Mutational analysis of a nanobody against a bacterial HMA domain-containing protein

The target was a bacterial HMA domain-containing protein: MKNYETVLKVTGMTCAHCAAHVTEELSALAGTEKVTVDLRPEGTSSVSVISSRQPGDQELREAVAEAGSYTVTDIIR

The starting nanobody, numbered sequentially along its chain, was: QVQLQESGGGLVQPGGSLRLSCAASGFTISNYLLGWFRQAPGKEREFVAASFWAMGETNYADSVKGRFTISTDNAKNTVYLQMNSLNSGDTAVYYCAALGVTVGGGDPSGRDNYWGQGTQVTVSS

This is the structural model for those sequences.
């Protein structure tokens, strides 16, 4: 089984709509199997992306930018 | 077995109203971010409404704000979408979802995102 896990550290996600949008945009990336979010409204949230291919840094940042004005502070592989 | 099942879709005239229901089994809806999404033919799936009990929030897409209302009945483990003042732009398959989101250091591992099979809403004159 070839599954990759990529964790995004994201600031600025303060609400349910934020988490739902980020989940949808990341789920739309090719190869994405599962997206989960630990929402920390006043700090850094963690977004886990499980996928069949390793997503690139730019496509991850662009997907988050489509969801809103959030900042990806780290991408962990 | 975990399941979301939508109902309440159908054919309605412009200006009409429908209430969609999404019954959950195998989990308690109050522990999830609950959402409605829709997909019209040839278009990408778009966000409609969300309710997240853990934060006491509801949110709506601008295109439905003021016309649609998301609500829950925890005793029936069911989430609803009340749709008023419908127009042809609202024609789509509507999906309910329970998304694996935790707040404040909760452990989302072991949670999945669950989606219903969808219910068709058609607005025609």
């Amino acid at each position: 089984m070839k599954n990759y896990e990529t964790v995004l550290k994201v600031t600025g996600m303060t609400c349910a709509h934020c988490a739902a949008h980020v989940t949808e945009e990341l789920s739309a990336l090719a190869g994405t199997e599962k997206v989960t979010v630990d929402l920390r409204p006043e700090g850094t949230s963690s977004v886990s992306v499980i996928s069949s291919r390793q997503p690139g840094d730019q496509e991850l940042r662009e997907a988050v930018a489509e969801a809103g004005s959030y900042t990806v502070t780290d991408i962990i592989r | 077995q975990v399941q979301l099942q939508e109902s309440g879709g159908g054919l309605v005239q412009p200006g009409g109203s429908l209430r969609l229901s999404c019954a959950a089994s195998g989990f308690t809806i109050s522990n999830y971010l609950l959402g409605w999404f829709r997909q019209a033919p040839g278009k990408e799936r778009e966000f409609v409404a969300a309710s997240f009990w853990a934060m006491g929030e509801t949110n709506y897409a601008d295109s439905v704000k003021g016309r649609f209302t998301i609500s829950t009945d925890n005793a029936k483990n069911t989430v609803y979408l009340q749709m008023n003042s419908l127009n042809s732009g609202d024609t789509a398959v509507y999906y309910c979802a329970a998304l694996g989101v935790t707040v404040g250091g909760g452990d989302p591992s072991g949670r999945d995102n669950y989606w219903g099979q969808g219910t068709q809403v058609t607005v025609s004159s």

All structures and binding changes described here were computed predictions, not measurements.

1. The first round introduced G106S/N113H into the nanobody's CDR3. Neither original residue had assignable contacts, because the starting design could not be placed reliably on the target. Predicted affinity fell. The variant's placement was also uncertain, leaving the loss unexplained.

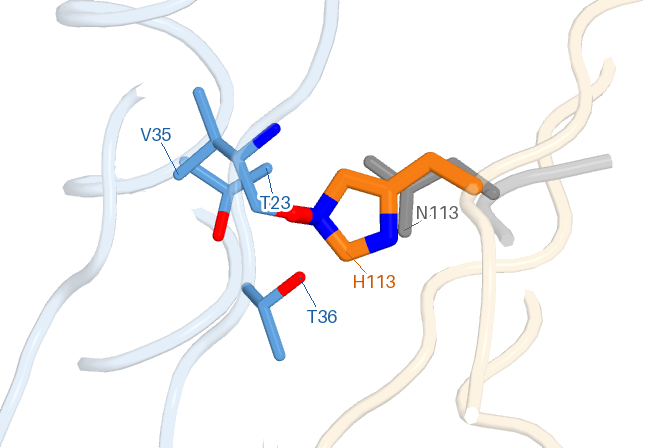
Nanobody mutation N113H, with the old side chain in gray, the new one in orange, and target T23, V35 and T36 in blue. Dashes in these pictures mark polar contacts in a single prediction; the description keeps to bonds found in a majority of the models.

2. L33P/L99F/V101F/T102D altered CDR1 and CDR3 of the starting sequence, again at positions with unknown partners. The variant ranked lower and had no dependable binding mode. Proline may have strained the CDR1 backbone, but its effect could not be separated from the others.

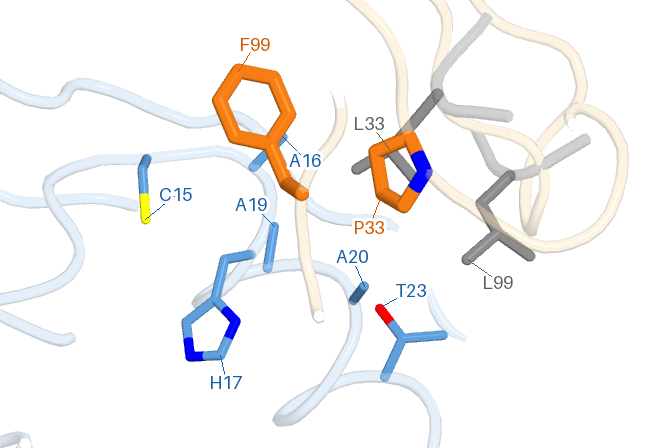
L33P/L99F with target residues including A16, H17, A20 and T23.

3. V101A/G105S shortened one CDR3 side chain and added another in the still unplaced starting design. Predicted binding was weaker, and no trustworthy contacts emerged to explain why.

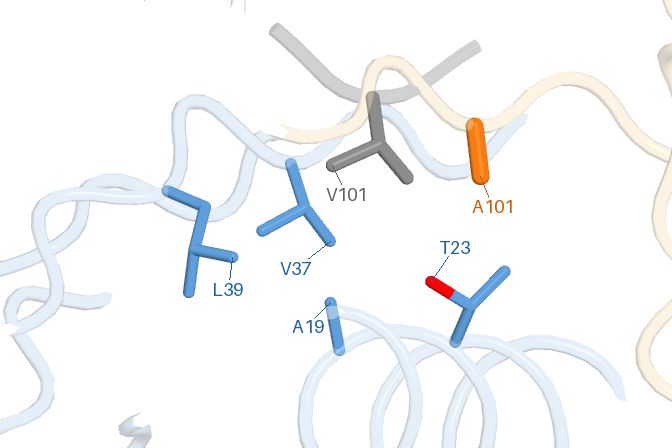
V101A beside target A19, T23, V37 and L39.

4. V101Y/D112E enlarged that same valine and lengthened a CDR3 aspartate, neither with established contacts. Predicted affinity fell, and the orientation remained unresolved. Phenylalanine, alanine and tyrosine had now each accompanied a loss at position 101, suggesting a preference for valine, although none was tested alone.

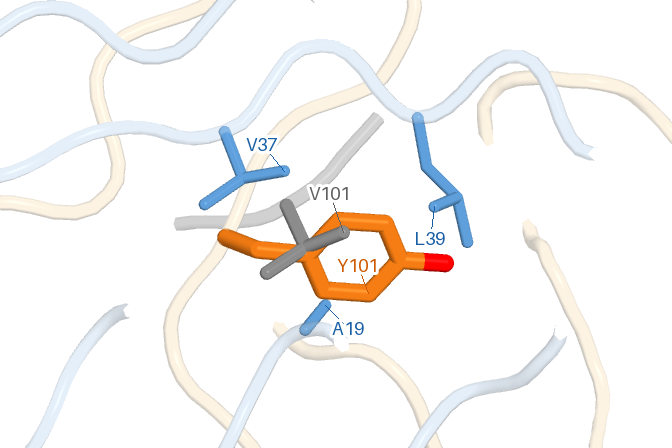
V101Y beside target A19, V37 and L39.

5. N59D/G104N placed an acid in CDR2 and replaced a CDR3 glycine, both without known partners in the starting design. The variant ranked higher and became the parent sequence. A defined complex appeared, in which nanobody D59 rested against target H17, while N104 made backbone-mediated hydrogen bonds with target D38 and L39. Aspartate may complement the histidine, and asparagine may restrain a flexible loop, but either mutation could have produced the gain.

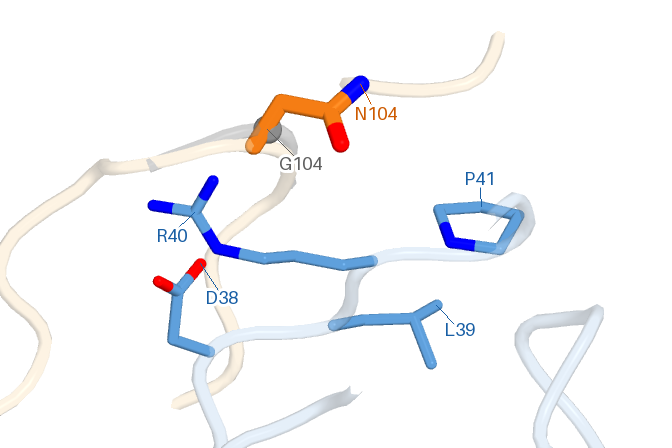
G104N with target D38, L39, R40 and P41.

6. G105A/P108V replaced a glycine whose backbone bonded to target D38 and a proline that lay against target T36 and V37. Predicted affinity was essentially unchanged, and the parent sequence was kept. Nanobody A105 preserved the bond, while V108 met target S46 and S48. Nanobody T102 and G106 gained hydrogen bonds to target D38, but G100 lost its bond to target V37, as did S109 and R111 to target K34. These changes may have offset one another.

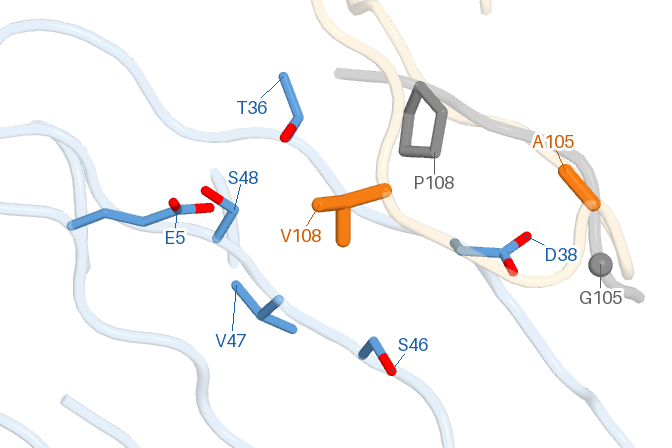
G105A/P108V with target T36, D38, S46 and S48, the old nanobody superimposed on the new pose.

7. P108V alone removed the proline's ring from beside target T36 and V37. The variant ranked about level with the parent sequence and was not retained. Valine found no consistent partner, nanobody T102 gained a hydrogen bond to target D38, and S109 lost its bond to target K34. The proline's packing therefore seemed dispensable.

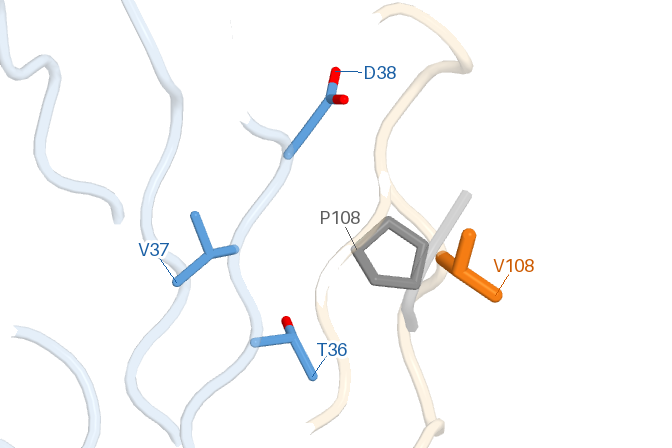
P108V near target T36, V37 and D38.

8. In CDR2, F52M/D59S changed the residues touching target A16 and H17, respectively. Predicted binding hardly moved, so the parent sequence stood. Both replacements kept those partners. Nanobody L33 gained contact with target A20, M55 shifted from target P41 to A16, and N104 lost its bond to target D38. In this combination, neither the aromatic ring nor the negative charge appeared essential.

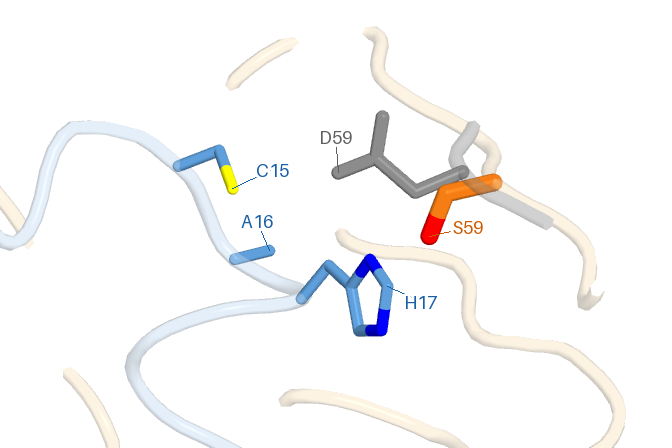
D59S beside target C15, A16 and H17.

9. G100A added a methyl group to a CDR3 residue whose backbone paired with that of target V37. Predicted affinity rose, and the mutation was carried forward. Alanine kept the hydrogen bond and also packed against target T36. The methyl probably filled a small space while favoring the backbone shape needed for pairing.

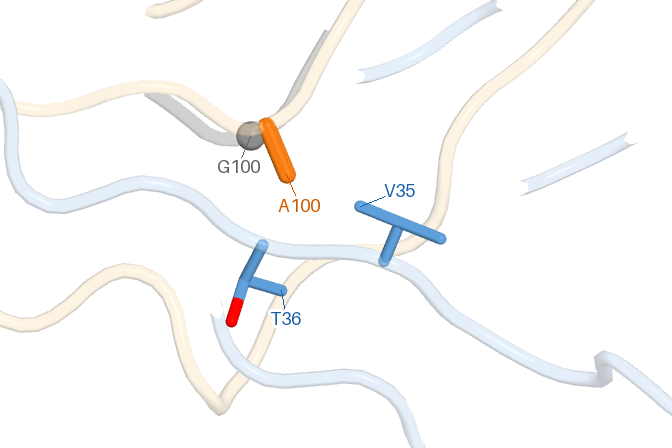
G100A beside target V35 and T36.

10. F52P/N104A replaced the ring lying on target A16 and the asparagine bonded to target D38 and L39. The variant ranked far lower and could no longer be positioned with confidence. Since methionine had been tolerated at position 52, backbone distortion by proline was plausible, though losing the asparagine may also have mattered.

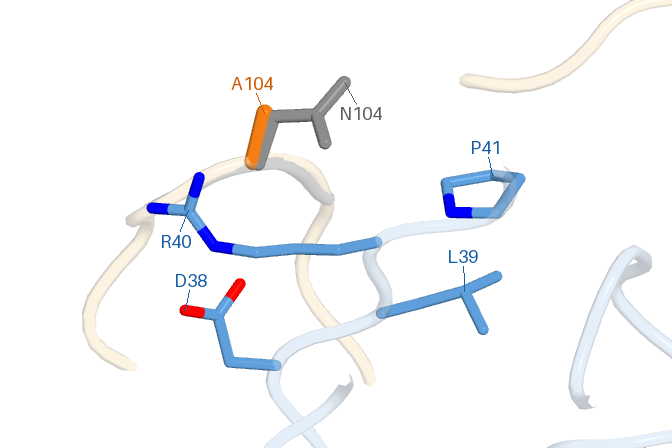
N104A with target D38, L39, R40 and P41.

11. P108I/R111L exchanged a proline touching target T36 and an arginine whose backbone bonded to target K34. Predicted binding was stronger, giving a new parent sequence. Both contacts survived, and nanobody D112 now packed against target K34, although S109 lost its bond to that lysine. Removing arginine may have eased repulsion near the lysine, or isoleucine may have reached a surface that valine had not held. Neither mutation was tested separately.

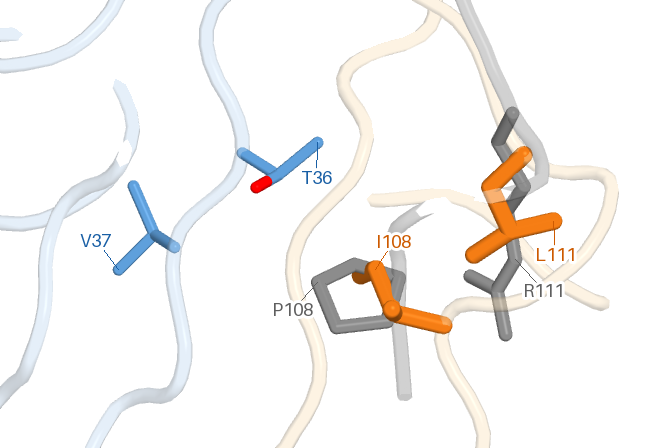
P108I/R111L with target T36 and V37.

12. The next round combined E57F/V101L/T102H/N104Y. Nanobody E57 had contacted target C15 and A16, V101 had nestled against target A19 and V37, and T102 and N104 had made backbone bonds along target V37 to L39. Predicted affinity fell sharply, and no reliable complex remained. The larger side chains may have crowded the closely paired backbones.

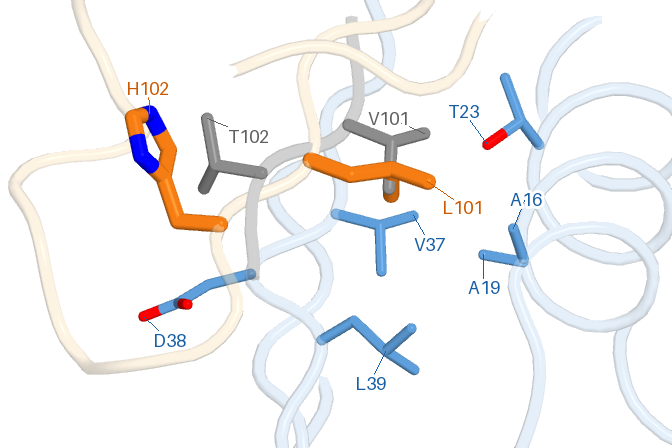
V101L/T102H with target residues including A19, V37, D38 and L39.

13. D59E/V103L/N104D/D112Y altered the aspartates touching target H17 and K34, a valine grazing target D38, L39 and P41, and the asparagine bonded to target D38 and L39. Predicted binding was much weaker, with no clear placement. An acid introduced near target D38 and another removed near target K34 could both have been electrostatically unfavorable.

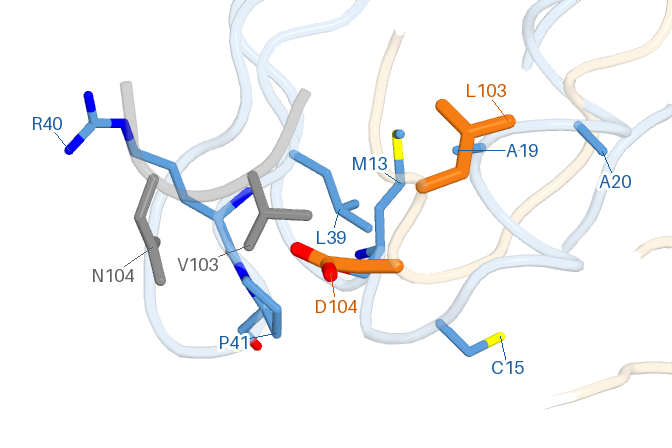
V103L/N104D overlaid on the earlier design's pose, with target residues including L39, R40 and P41.

14. L34M/A54R/E57T/V103F spanned all three CDRs. Nanobody L34 and A54 had lacked persistent contacts, E57 had touched target C15 and hydrogen-bonded to the A16 backbone, and V103 had only brushed the target around P41. The variant ranked higher and became the parent sequence. Nanobody F103 packed against target P41, T57 merely grazed target A16, and M34 and R54 made no lasting contact. Framework F37 lost its contact with target A20. Aromatic rings pack well on proline, making F103 a plausible but unproven source of the gain.

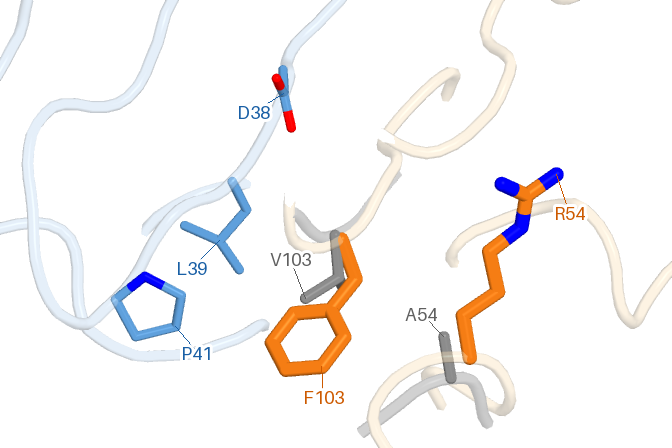
A54R/V103F with target D38, L39 and P41.

15. L33W/F52W/N104L/L111Y changed the leucine and phenylalanine resting on target A16, along with residues whose backbones bonded to target L39 and K34. Predicted affinity dropped steeply, and the binding mode became uncertain. The tryptophans may have been too bulky against the target helix, although the other mutations could have contributed.

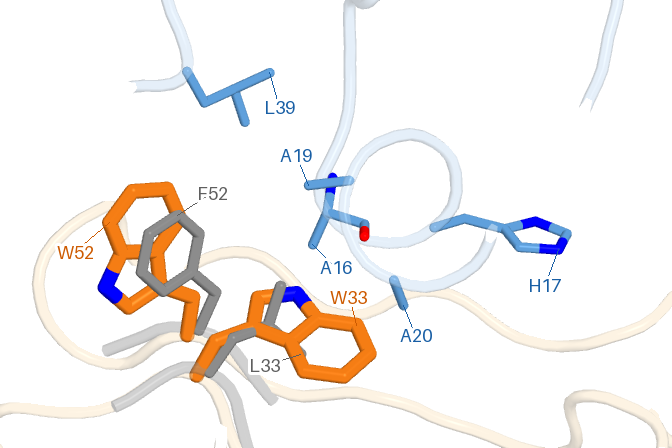
L33W/F52W overlaid on the earlier design's pose, with target A16, H17, A19, A20 and L39.

16. M55F/L99H/N104Q/D112T replaced the methionine on target P41, the leucine on target A20 and T23, the asparagine paired with target L39, and the aspartate against target K34. The variant ranked far below the parent sequence and lacked a credible orientation. Polar histidine may have suited the largely nonpolar helical patch poorly. Every replacement of nanobody N104 had also accompanied a large loss, though always alongside other mutations.

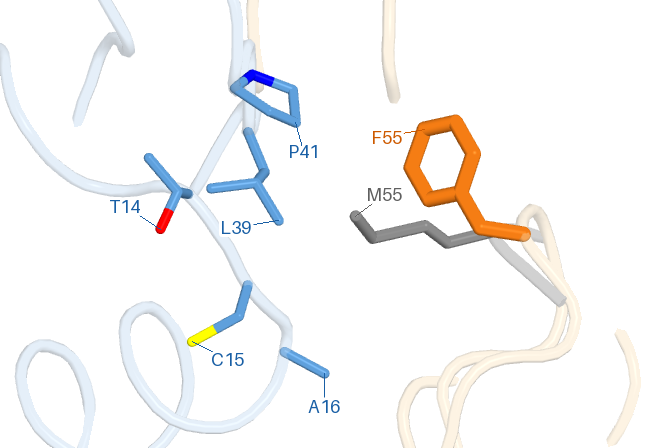
M55F overlaid on the earlier design's pose, with target T14, C15, A16, L39 and P41.

17. G105D/N113A changed the glycine whose backbone bonded to target D38 and the asparagine that bonded to the backbone of target V35. Predicted binding was far weaker, and new contacts could not be assigned. As alanine had been tolerated at position 105, repulsion between the new aspartate and target D38 was one likely cause, and loss of the nanobody's N113 amide was another.

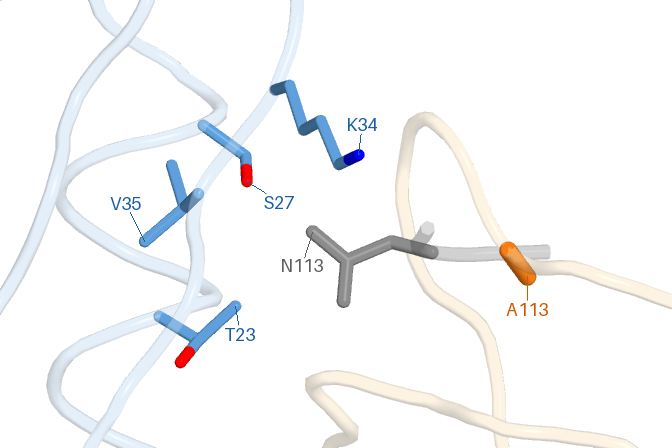
N113A with target T23, S27, K34 and V35.

The best design came from round 14 and carried L34M/A54R/E57T/N59D/G100A/V103F/G104N/P108I/R111L. It ranked far above the start, with a moderately confident predicted interface, and its sequence was: QVQLQESGGGLVQPGGSLRLSCAASGFTISNYLMGWFRQAPGKEREFVAASFWRMGTTDYADSVKGRFTISTDNAKNTVYLQMNSLNSGDTAVYYCAALAVTFNGGDISGLDNYWGQGTQVTVSS

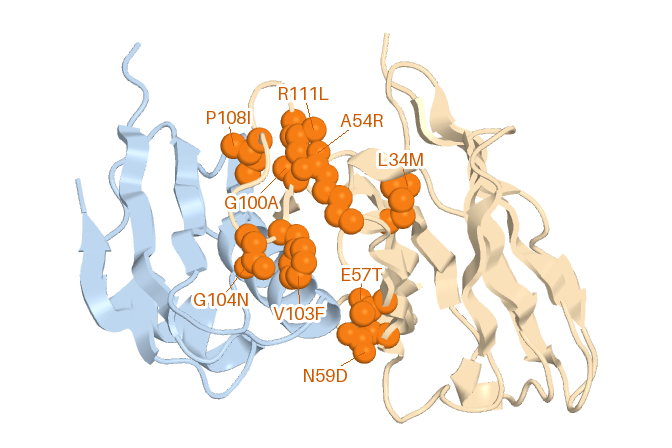
The final complex, with the target in pale blue, the nanobody in pale orange, and side chains that differ from the start as orange spheres.

Overall, the predictions favored a CDR3 that followed target K34 to L39, held by backbone hydrogen bonds from nanobody A100, T102, N104, G105 and L111 and by the N113 side chain. Alanine at position 100 was the only gain traced to a single mutation. Less direct evidence supported valine at 101, an aromatic ring at 103 against target P41, asparagine at 104, a small neutral residue at 105, aliphatic residues at 108 and 111, and aspartate at 112 beside target K34.

Against the target helix from A16 to E24, the predictions favored mainly hydrophobic side chains, supplied by nanobody L33, F52, L99 and V101 and framework F37 and F47, with a small polar residue at 59 facing target H17. They disfavored proline at nanobody positions 33 and 52, extra bulk against the helix or at 101 and 102, acids near target D38, and replacement of nanobody N104 or N113, although each of these cautions rested on combined mutations.